# Side-chain changes in an antibody Fv directed at a bacterial receiver domain

The target was a bacterial cyclic-phosphate processing Receiver domain-containing protein.

Target sequence: MKVYLDDERPTPKGWHRVYWPEEAIALLQQGTVTEISLDHDLGDDAHGTGYDVVLWIEEAVATQDFQPPVIRVHSANSSARQKMESGISNIKRLSTLG

Starting Fv, numbered sequentially along each chain: VH: EVQLQESGPSLVKPSQTLSLTCSVTGDFVPFGIVSWIRKFPGNKLEYMGYIFFLGFTVYHPSLKSRISITRDTSKNQHYLQLSSVTTEDTATYYCANNELSYWGEGTLVTVSA VL: DIVLTQSPATLSVTPGDSVSLSCRASQSIIDGLHWYQQKSHESPRLLIKYASTLRSGIPSRFSGSGSGTDFTLSINSVETEDFGMYFCQQDLKEPYTFGGGTKLEIK

Structure prediction before any mutation:
Amino acid sequence: MKVYLDDERPTPKGWHRVYWPEEAIALLQQGTVTEISLDHDLGDDAHGTGYDVVLWIEEAVATQDFQPPVIRVHSANSSARQKMESGISNIKRLSTLG
Amino acid sequence: EVQLQESGPSLVKPSQTLSLTCSVTGDFVPFGIVSWIRKFPGNKLEYMGYIFFLGFTVYHPSLKSRISITRDTSKNQHYLQLSSVTTEDTATYYCANNELSYWGEGTLVTVSA
Amino acid sequence: DIVLTQSPATLSVTPGDSVSLSCRASQSIIDGLHWYQQKSHESPRLLIKYASTLRSGIPSRFSGSGSGTDFTLSINSVETEDFGMYFCQQDLKEPYTFGGGTKLEIK
């Protein structure tokens, strides 16, 4: 399953749309996600951002031997993108050590 | 809407442990990150740290030896402990969401003999 | 640590004046600079995210500009409810840091 996390943009063909980090995380926990594409801003910061998903995956790989999907960032402010891409790089490093 | 509220003692003696609770109600991301920030007399703000979704913690390096952040996910509460306090730890303590867009009301903690 | 230096420390104005508040970072933070207002006896209120994005519900007289190391908060035609403290904050690199604040006060 390819997961698309975004609150505004049209869903790409062949992707499953979610709106919030907890929805993305629930799908990730089922082990069925092969690829995930993240928007950072989801319209309500108290309900989370795409960066929360990166943080969850990084922690899950480091502490629970989680097998991460392919992770992409399709929209983010420049500083948020740098933080998300740094987290994605760490996820790749941690998952290859396991 | 989300609401955050700090609670705990307003007066702590030097060398004791400062303990605060942040209670979160409303529409908040499940197991969401709650950050702790303090404001000193003279308006200096310091980001203290937080606890991740699965329990990993990040602390400001200057506090790392004295700070503990924990949570009870069943109660949606986050806890701050700061050990070996001095008068320099007198501040207003806040909890906030990860993006710092929603803040609690803050609680003044005075450290005095 | 990334140091954020705000200037001026105090800005005394009459309602209706337009003002600019400066925040300078000790190294580039790209657009990872956010602006807060704090009035007496209140919690900080987020005004602007990522240097220039106005938070929903904040009056349009507030605006932000800049990137890298130099950032400006502008208030076009200050209103009486605008007096208080203004802080900048960066979240590009841990530890996240705040500026020392600018007090906006009535002349």

All structures and effects on binding described here came from a structure prediction model, not from laboratory tests.

## 1. Heavy-chain F53P/Y102W and light-chain D31L/Y50S

In the starting design, heavy-chain Phe53 contacted target Asp52, Trp56 and Glu59, and heavy-chain Tyr102 touched target Ala46. Light-chain Asp31 hydrogen-bonded to target Ser78 and Ser79, while light-chain Tyr50 lay against target His40, Asn77 and Ala80. Binding after these changes was predicted to be much weaker. No reliable pose emerged to explain the loss, and the starting design remained the template, the best design so far.

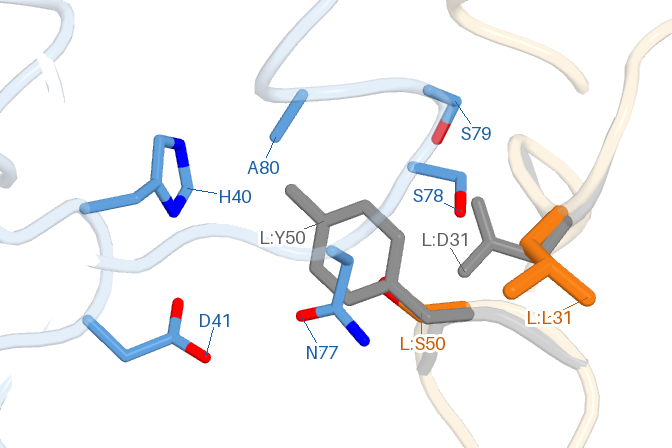
Light-chain D31L/Y50S overlaid on the template pose near target His40 and Asn77 to Ala80, with old side chains gray, new ones orange and target residues blue. Here and below, any dashes link polar atoms that lie close in one sampled model; a bond that most other predictions lack is treated as absent in the text.

## 2. Heavy-chain N98R

Heavy-chain Asn98, in CDR-H3, hydrogen-bonded to target Asp52. Taken alone, N98R was predicted to bind more tightly than the template. Arginine formed a salt bridge with target Asp52, hydrogen-bonded to Thr49 and lay against Tyr51 and Leu55, which probably outweighed its proximity to the target's positive Lys83. This variant became the template.

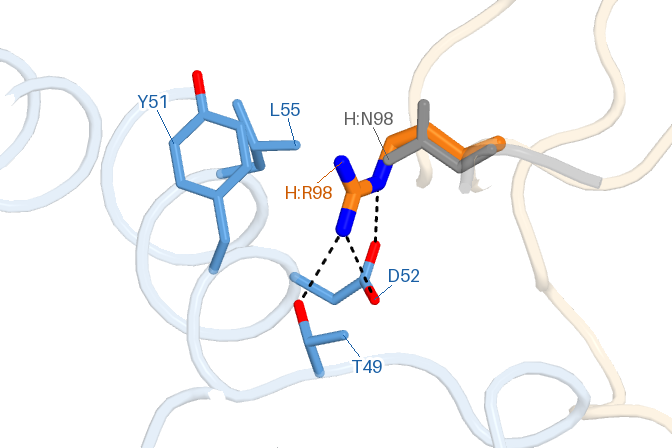
Heavy-chain N98R with target Thr49, Tyr51, Asp52 and Leu55.

## 3. Light-chain I30L

Light-chain Ile30, in CDR-L1, rested on target Ser78, Ser79 and Gln82. Our model estimated that I30L boosted binding. Leucine kept these partners, and light-chain Asp31 gained a hydrogen bond to target Ser78, suggesting that the altered branching let the loop settle better. The change was carried forward.

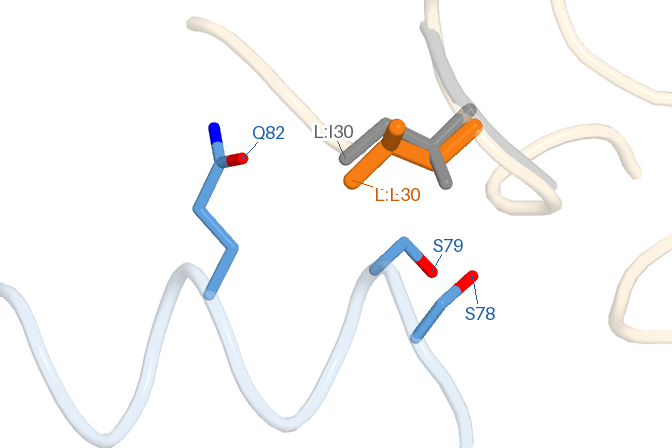
Light-chain I30L with target Ser78, Ser79 and Gln82.

## 4. Heavy-chain L54K

Heavy-chain Leu54, in CDR-H2, touched target Glu59, Ala60 and Gln64. L54K was expected to leave the complex about as stable. Lysine kept the backbone hydrogen bond to target Glu59 but formed no salt bridge, so its charge apparently added little. Leucine stayed.

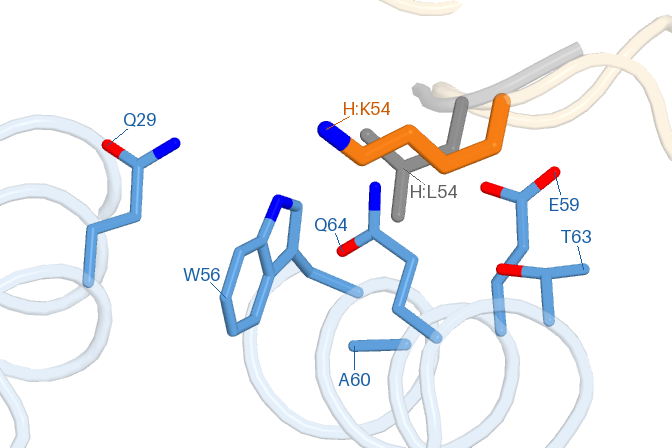
Heavy-chain L54K with target Glu59, Ala60 and Gln64.

## 5. Heavy-chain D27E/R98G and light-chain D31T/Y50A

Heavy-chain Asp27 hydrogen-bonded to target His47, and heavy-chain Arg98 paired with target Asp52. Light-chain Asp31 bonded to target Asn77, Ser78 and Ser79, while light-chain Tyr50 touched target His40 and Asn77. The changes were predicted to render the binder far less potent than the template and were discarded. Lost polar contacts were a plausible cause, but no dependable pose was available to show this.

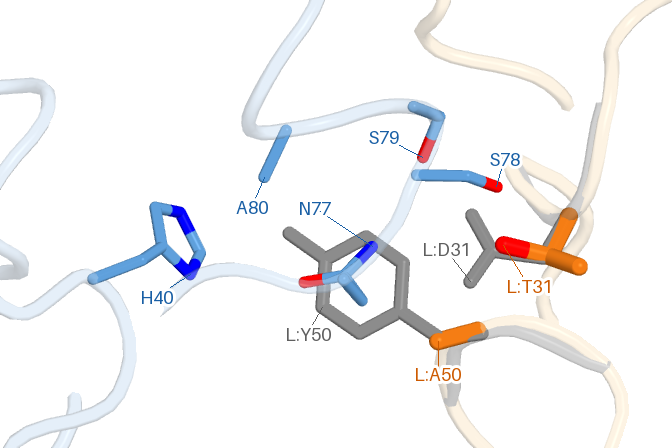
Light-chain D31T/Y50A overlaid on the template pose near target His40 and Asn77 to Ala80.

## 6. Light-chain L92F

Light-chain Leu92, in CDR-L3, lay against target Ser79, Gln82 and Lys83. Computed binding after L92F was about the same. The ring met the same residues, apparently gaining nothing from its size, and was not adopted.

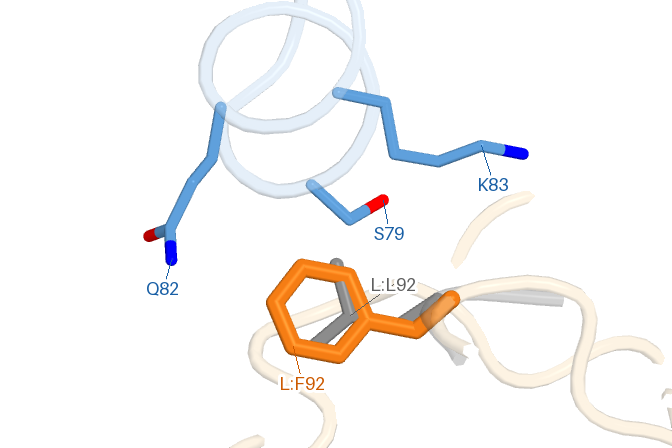
Light-chain L92F with target Ser79, Gln82 and Lys83.

## 7. Heavy-chain F56N

Heavy-chain Phe56, in CDR-H2, rested on target Glu59 and bonded to it through the backbone. Taken alone, F56N was predicted to bind about as tightly as the template. Both interactions survived, suggesting that the ring was dispensable, although heavy-chain Glu99 lost contact with target Asp45. The template was retained.

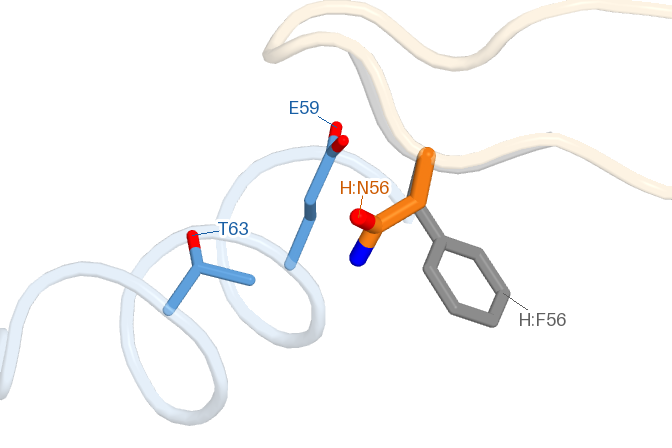
Heavy-chain F56N with target Glu59 and Thr63.

## 8. Light-chain G32F

The backbone of light-chain Gly32, in CDR-L1, hydrogen-bonded to target Ser79. Our model estimated that G32F greatly diminished binding. Phenylalanine met target Ser79 and Lys83, but the backbone bond vanished, as did the bond from light-chain Asp31 to target Asn77. Its bulk probably displaced a closely fitted loop, and glycine stayed.

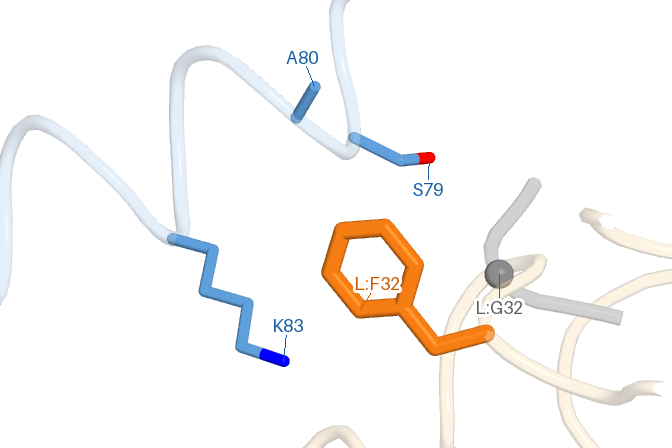
Light-chain G32F with target Ser79, Ala80 and Lys83.

## 9. Heavy-chain F28L

Heavy-chain Phe28, in CDR-H1, touched target Ala46. F28L was expected to leave the strength of the complex essentially unchanged. Leucine seemed sufficient to cover the small alanine, but the change was not kept.

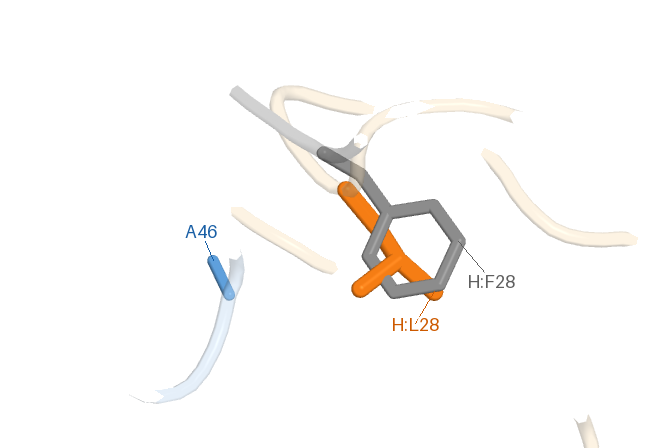
Heavy-chain F28L with target Ala46.

## 10. Heavy-chain R98N

Heavy-chain Arg98 engaged target Thr49, Tyr51, Asp52 and Leu55. Reverting it to asparagine was predicted to render the binder less potent. The shorter residue only grazed target Asp52 and Leu55, and the lack of any bond to Asp52 probably explained the decline. Arginine stayed.

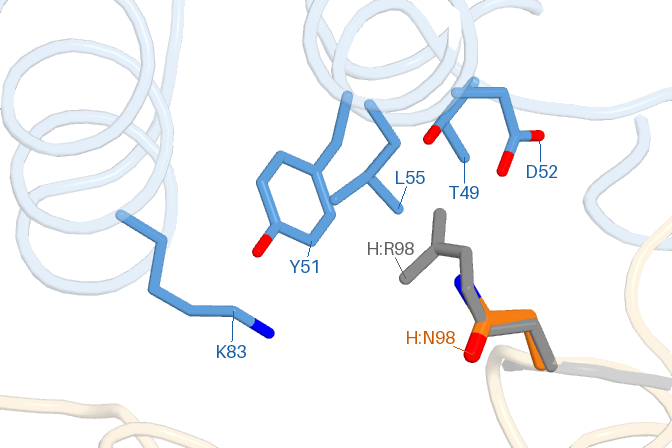
Heavy-chain R98N with target Thr49, Tyr51, Asp52 and Leu55.

## 11. Light-chain D31E

Light-chain Asp31, in CDR-L1, hydrogen-bonded to target Asn77, Ser78 and Ser79, including both serine backbones. Modelled binding after D31E was much weaker. Glutamate bonded only to target Ser78, and light-chain Gly32 lost its bond to target Ser79. With charge conserved, the extra methylene most likely pushed the carboxylate out of position. Aspartate was retained.

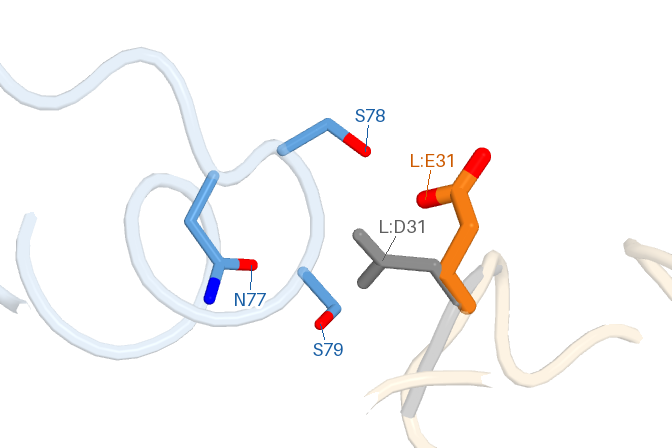
Light-chain D31E with target Asn77, Ser78 and Ser79.

## 12. Heavy-chain D27K/R98M/Y102F and light-chain D31T

Heavy-chain Asp27, Arg98 and Tyr102 had partners including target His47, Asp52 and Ala46, respectively, and light-chain Asp31 held target Asn77 to Ser79. Taken together, the changes were predicted to give far looser binding than the template. On the heavy chain, Lys27 found no stable partner, Met98 touched only target Leu55, and Phe102 met target Asp45 and Ala46. Light-chain Thr31 merely brushed its site. The missing polar bonds probably mattered, though no change was isolated, and none was kept.

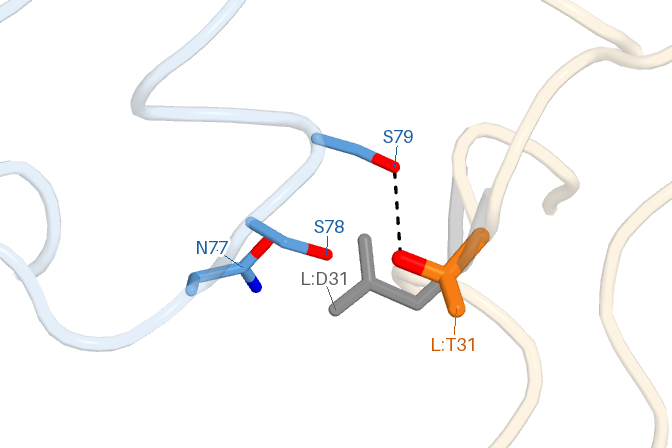
Light-chain D31T with target Asn77, Ser78 and Ser79.

## 13. Heavy-chain V29L/F53R/R98W and light-chain D31H

Heavy-chain Val29 touched target Glu22 and His47, heavy-chain Phe53 and Arg98 converged on target Asp52, and light-chain Asp31 held target Asn77 to Ser79. Our model estimated that these changes sharply diminished binding. The Fv could not be placed reliably, leaving the cause unresolved and the template unchanged.

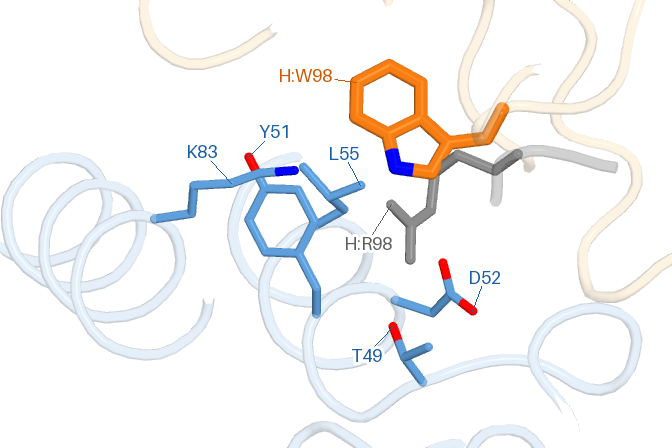
Heavy-chain R98W with target Thr49, Tyr51, Asp52 and Leu55.

## 14. Heavy-chain R98G

This change removed the heavy-chain Arg98 side chain, which reached target Thr49, Tyr51, Asp52 and Leu55. R98G was expected to weaken the complex severely. Glycine made no lasting contact and may also have loosened CDR-H3, so its loss could have contributed to the result of variant 5. Arginine stayed.

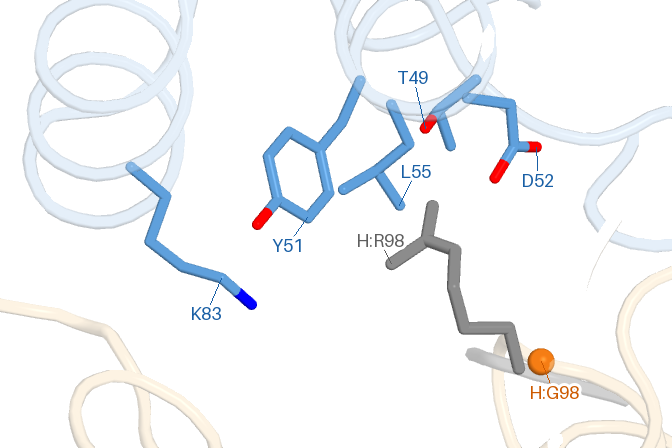
Heavy-chain R98G with target Thr49, Tyr51, Asp52 and Leu55.

## 15. Heavy-chain Y102I

Heavy-chain Tyr102, in CDR-H3, rested on target Ala46. Y102I was predicted to leave the binder about equally potent. Isoleucine preserved the contact, suggesting that neither ring nor hydroxyl was required. The template kept tyrosine.

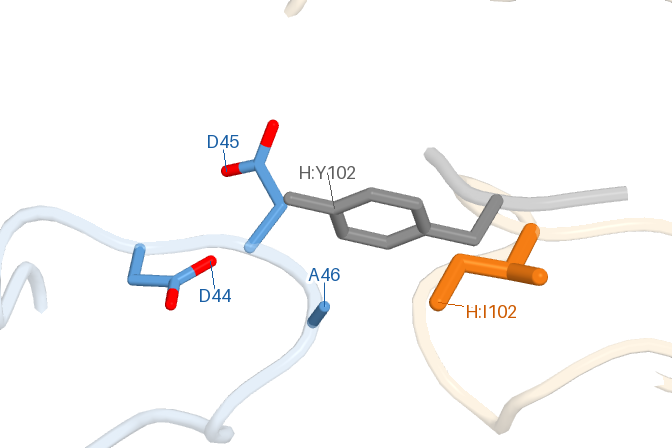
Heavy-chain Y102I with target Asp44, Asp45 and Ala46.

## 16. Heavy-chain F52L/L54F/F56N and light-chain K93L

Heavy-chain Phe52, Leu54 and Phe56 surrounded target Glu59, with the first also touching target Leu55 and the second Ala60 and Gln64. Light-chain Lys93 had no stable target partner. Binding after these changes was predicted to be stronger, and the variant became the template.

On the heavy chain, Leu52 kept its predecessor's contacts, Phe54 additionally reached target Trp56, and Asn56 added a hydrogen bond to target Glu59. Target Leu55 now met heavy-chain Phe53 in place of Arg98, while light-chain Leu93 remained unengaged. Better CDR-H2 packing and bonding were the likely cause, but no single change could be credited, and F56N alone had been neutral.

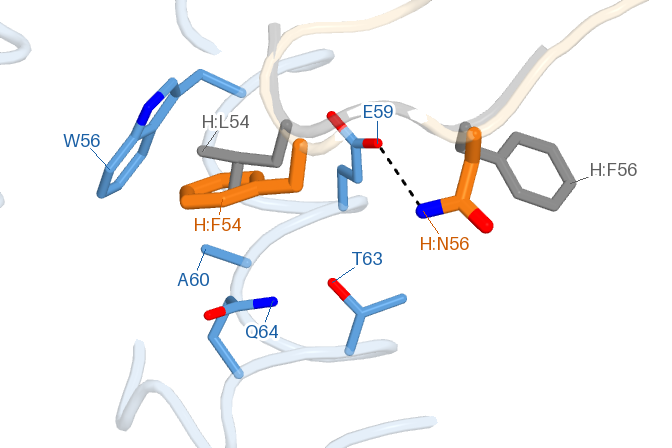
Heavy-chain L54F/F56N with target Trp56, Glu59, Ala60 and Gln64.

## 17. Heavy-chain I33N/F53L/F54Q and light-chain Y50W

Heavy-chain Ile33 grazed target Asp52 and Leu55, while heavy-chain Phe53 and Phe54 covered a patch including target Ile25, Leu55, Trp56 and Ala60. Light-chain Tyr50 touched target His40 and Asn77. As a whole, this variant was predicted to bind far less tightly than the template and was discarded. Losing both phenylalanine rings may have contributed, but the pose was too uncertain to tell.

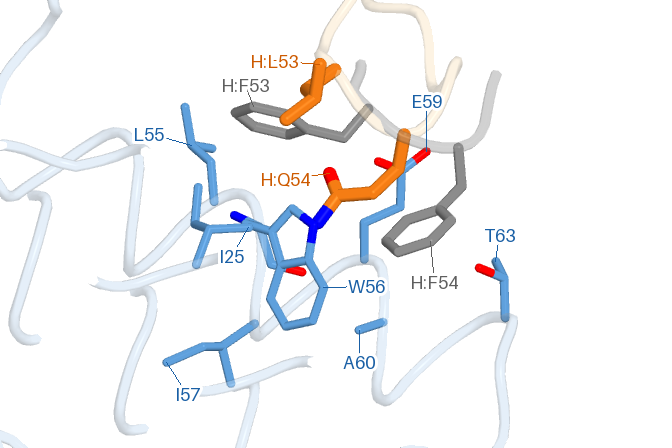
Heavy-chain F53L/F54Q overlaid on the template pose near target Ile25, Leu55, Trp56 and Glu59.

## 18. Heavy-chain R98N

In the current template, heavy-chain Arg98 engaged target Thr49, Tyr51 and Asp52. Our model estimated that R98N did not appreciably change binding. Unlike in variant 10, asparagine hydrogen-bonded to target Asp52, which may explain why it was tolerated here, although heavy-chain Asn56 lost its side-chain bond to target Glu59. Arginine was retained.

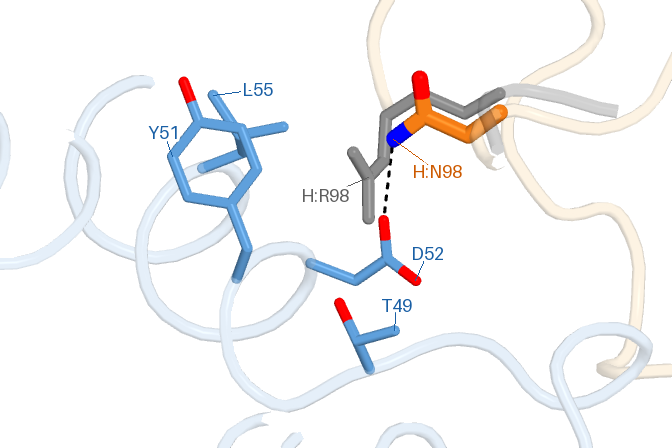
Heavy-chain R98N with target Thr49, Tyr51, Asp52 and Leu55.

## The final design and the target's preferences

Variant 16 was the best design, with far stronger predicted binding than the start. It carried heavy-chain F52L/L54F/F56N/N98R and light-chain I30L/K93L.

Final sequence: VH: EVQLQESGPSLVKPSQTLSLTCSVTGDFVPFGIVSWIRKFPGNKLEYMGYILFFGNTVYHPSLKSRISITRDTSKNQHYLQLSSVTTEDTATYYCANRELSYWGEGTLVTVSA VL: DIVLTQSPATLSVTPGDSVSLSCRASQSILDGLHWYQQKSHESPRLLIKYASTLRSGIPSRFSGSGSGTDFTLSINSVETEDFGMYFCQQDLLEPYTFGGGTKLEIK

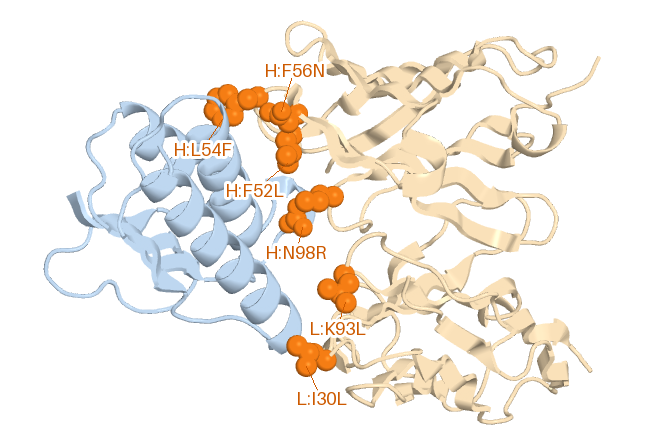
The final complex, with the target pale blue, the binder pale orange and side chains that differ from the start as orange spheres.

The predictions favored a closely fitted CDR-L1 against target Asn77 to Ser79, with leucine at light-chain position 30, the short carboxylate of aspartate at 31 and glycine at 32. At heavy-chain position 98, they favored a side chain that bonded to target Asp52: arginine did so consistently, whereas asparagine matched it only in the last template. They also favored a CDR-H2 whose backbone bonded to target Glu59, with heavy-chain Phe53 and Phe54 over the hydrophobic patch around target Trp56, although neither ring was tested alone.

Heavy-chain positions 28 and 102 and light-chain position 92 each tolerated another hydrophobic residue. The changes that the predictions most clearly disfavored were lengthening light-chain Asp31, adding bulk at light-chain Gly32 and removing the side chain at heavy-chain position 98.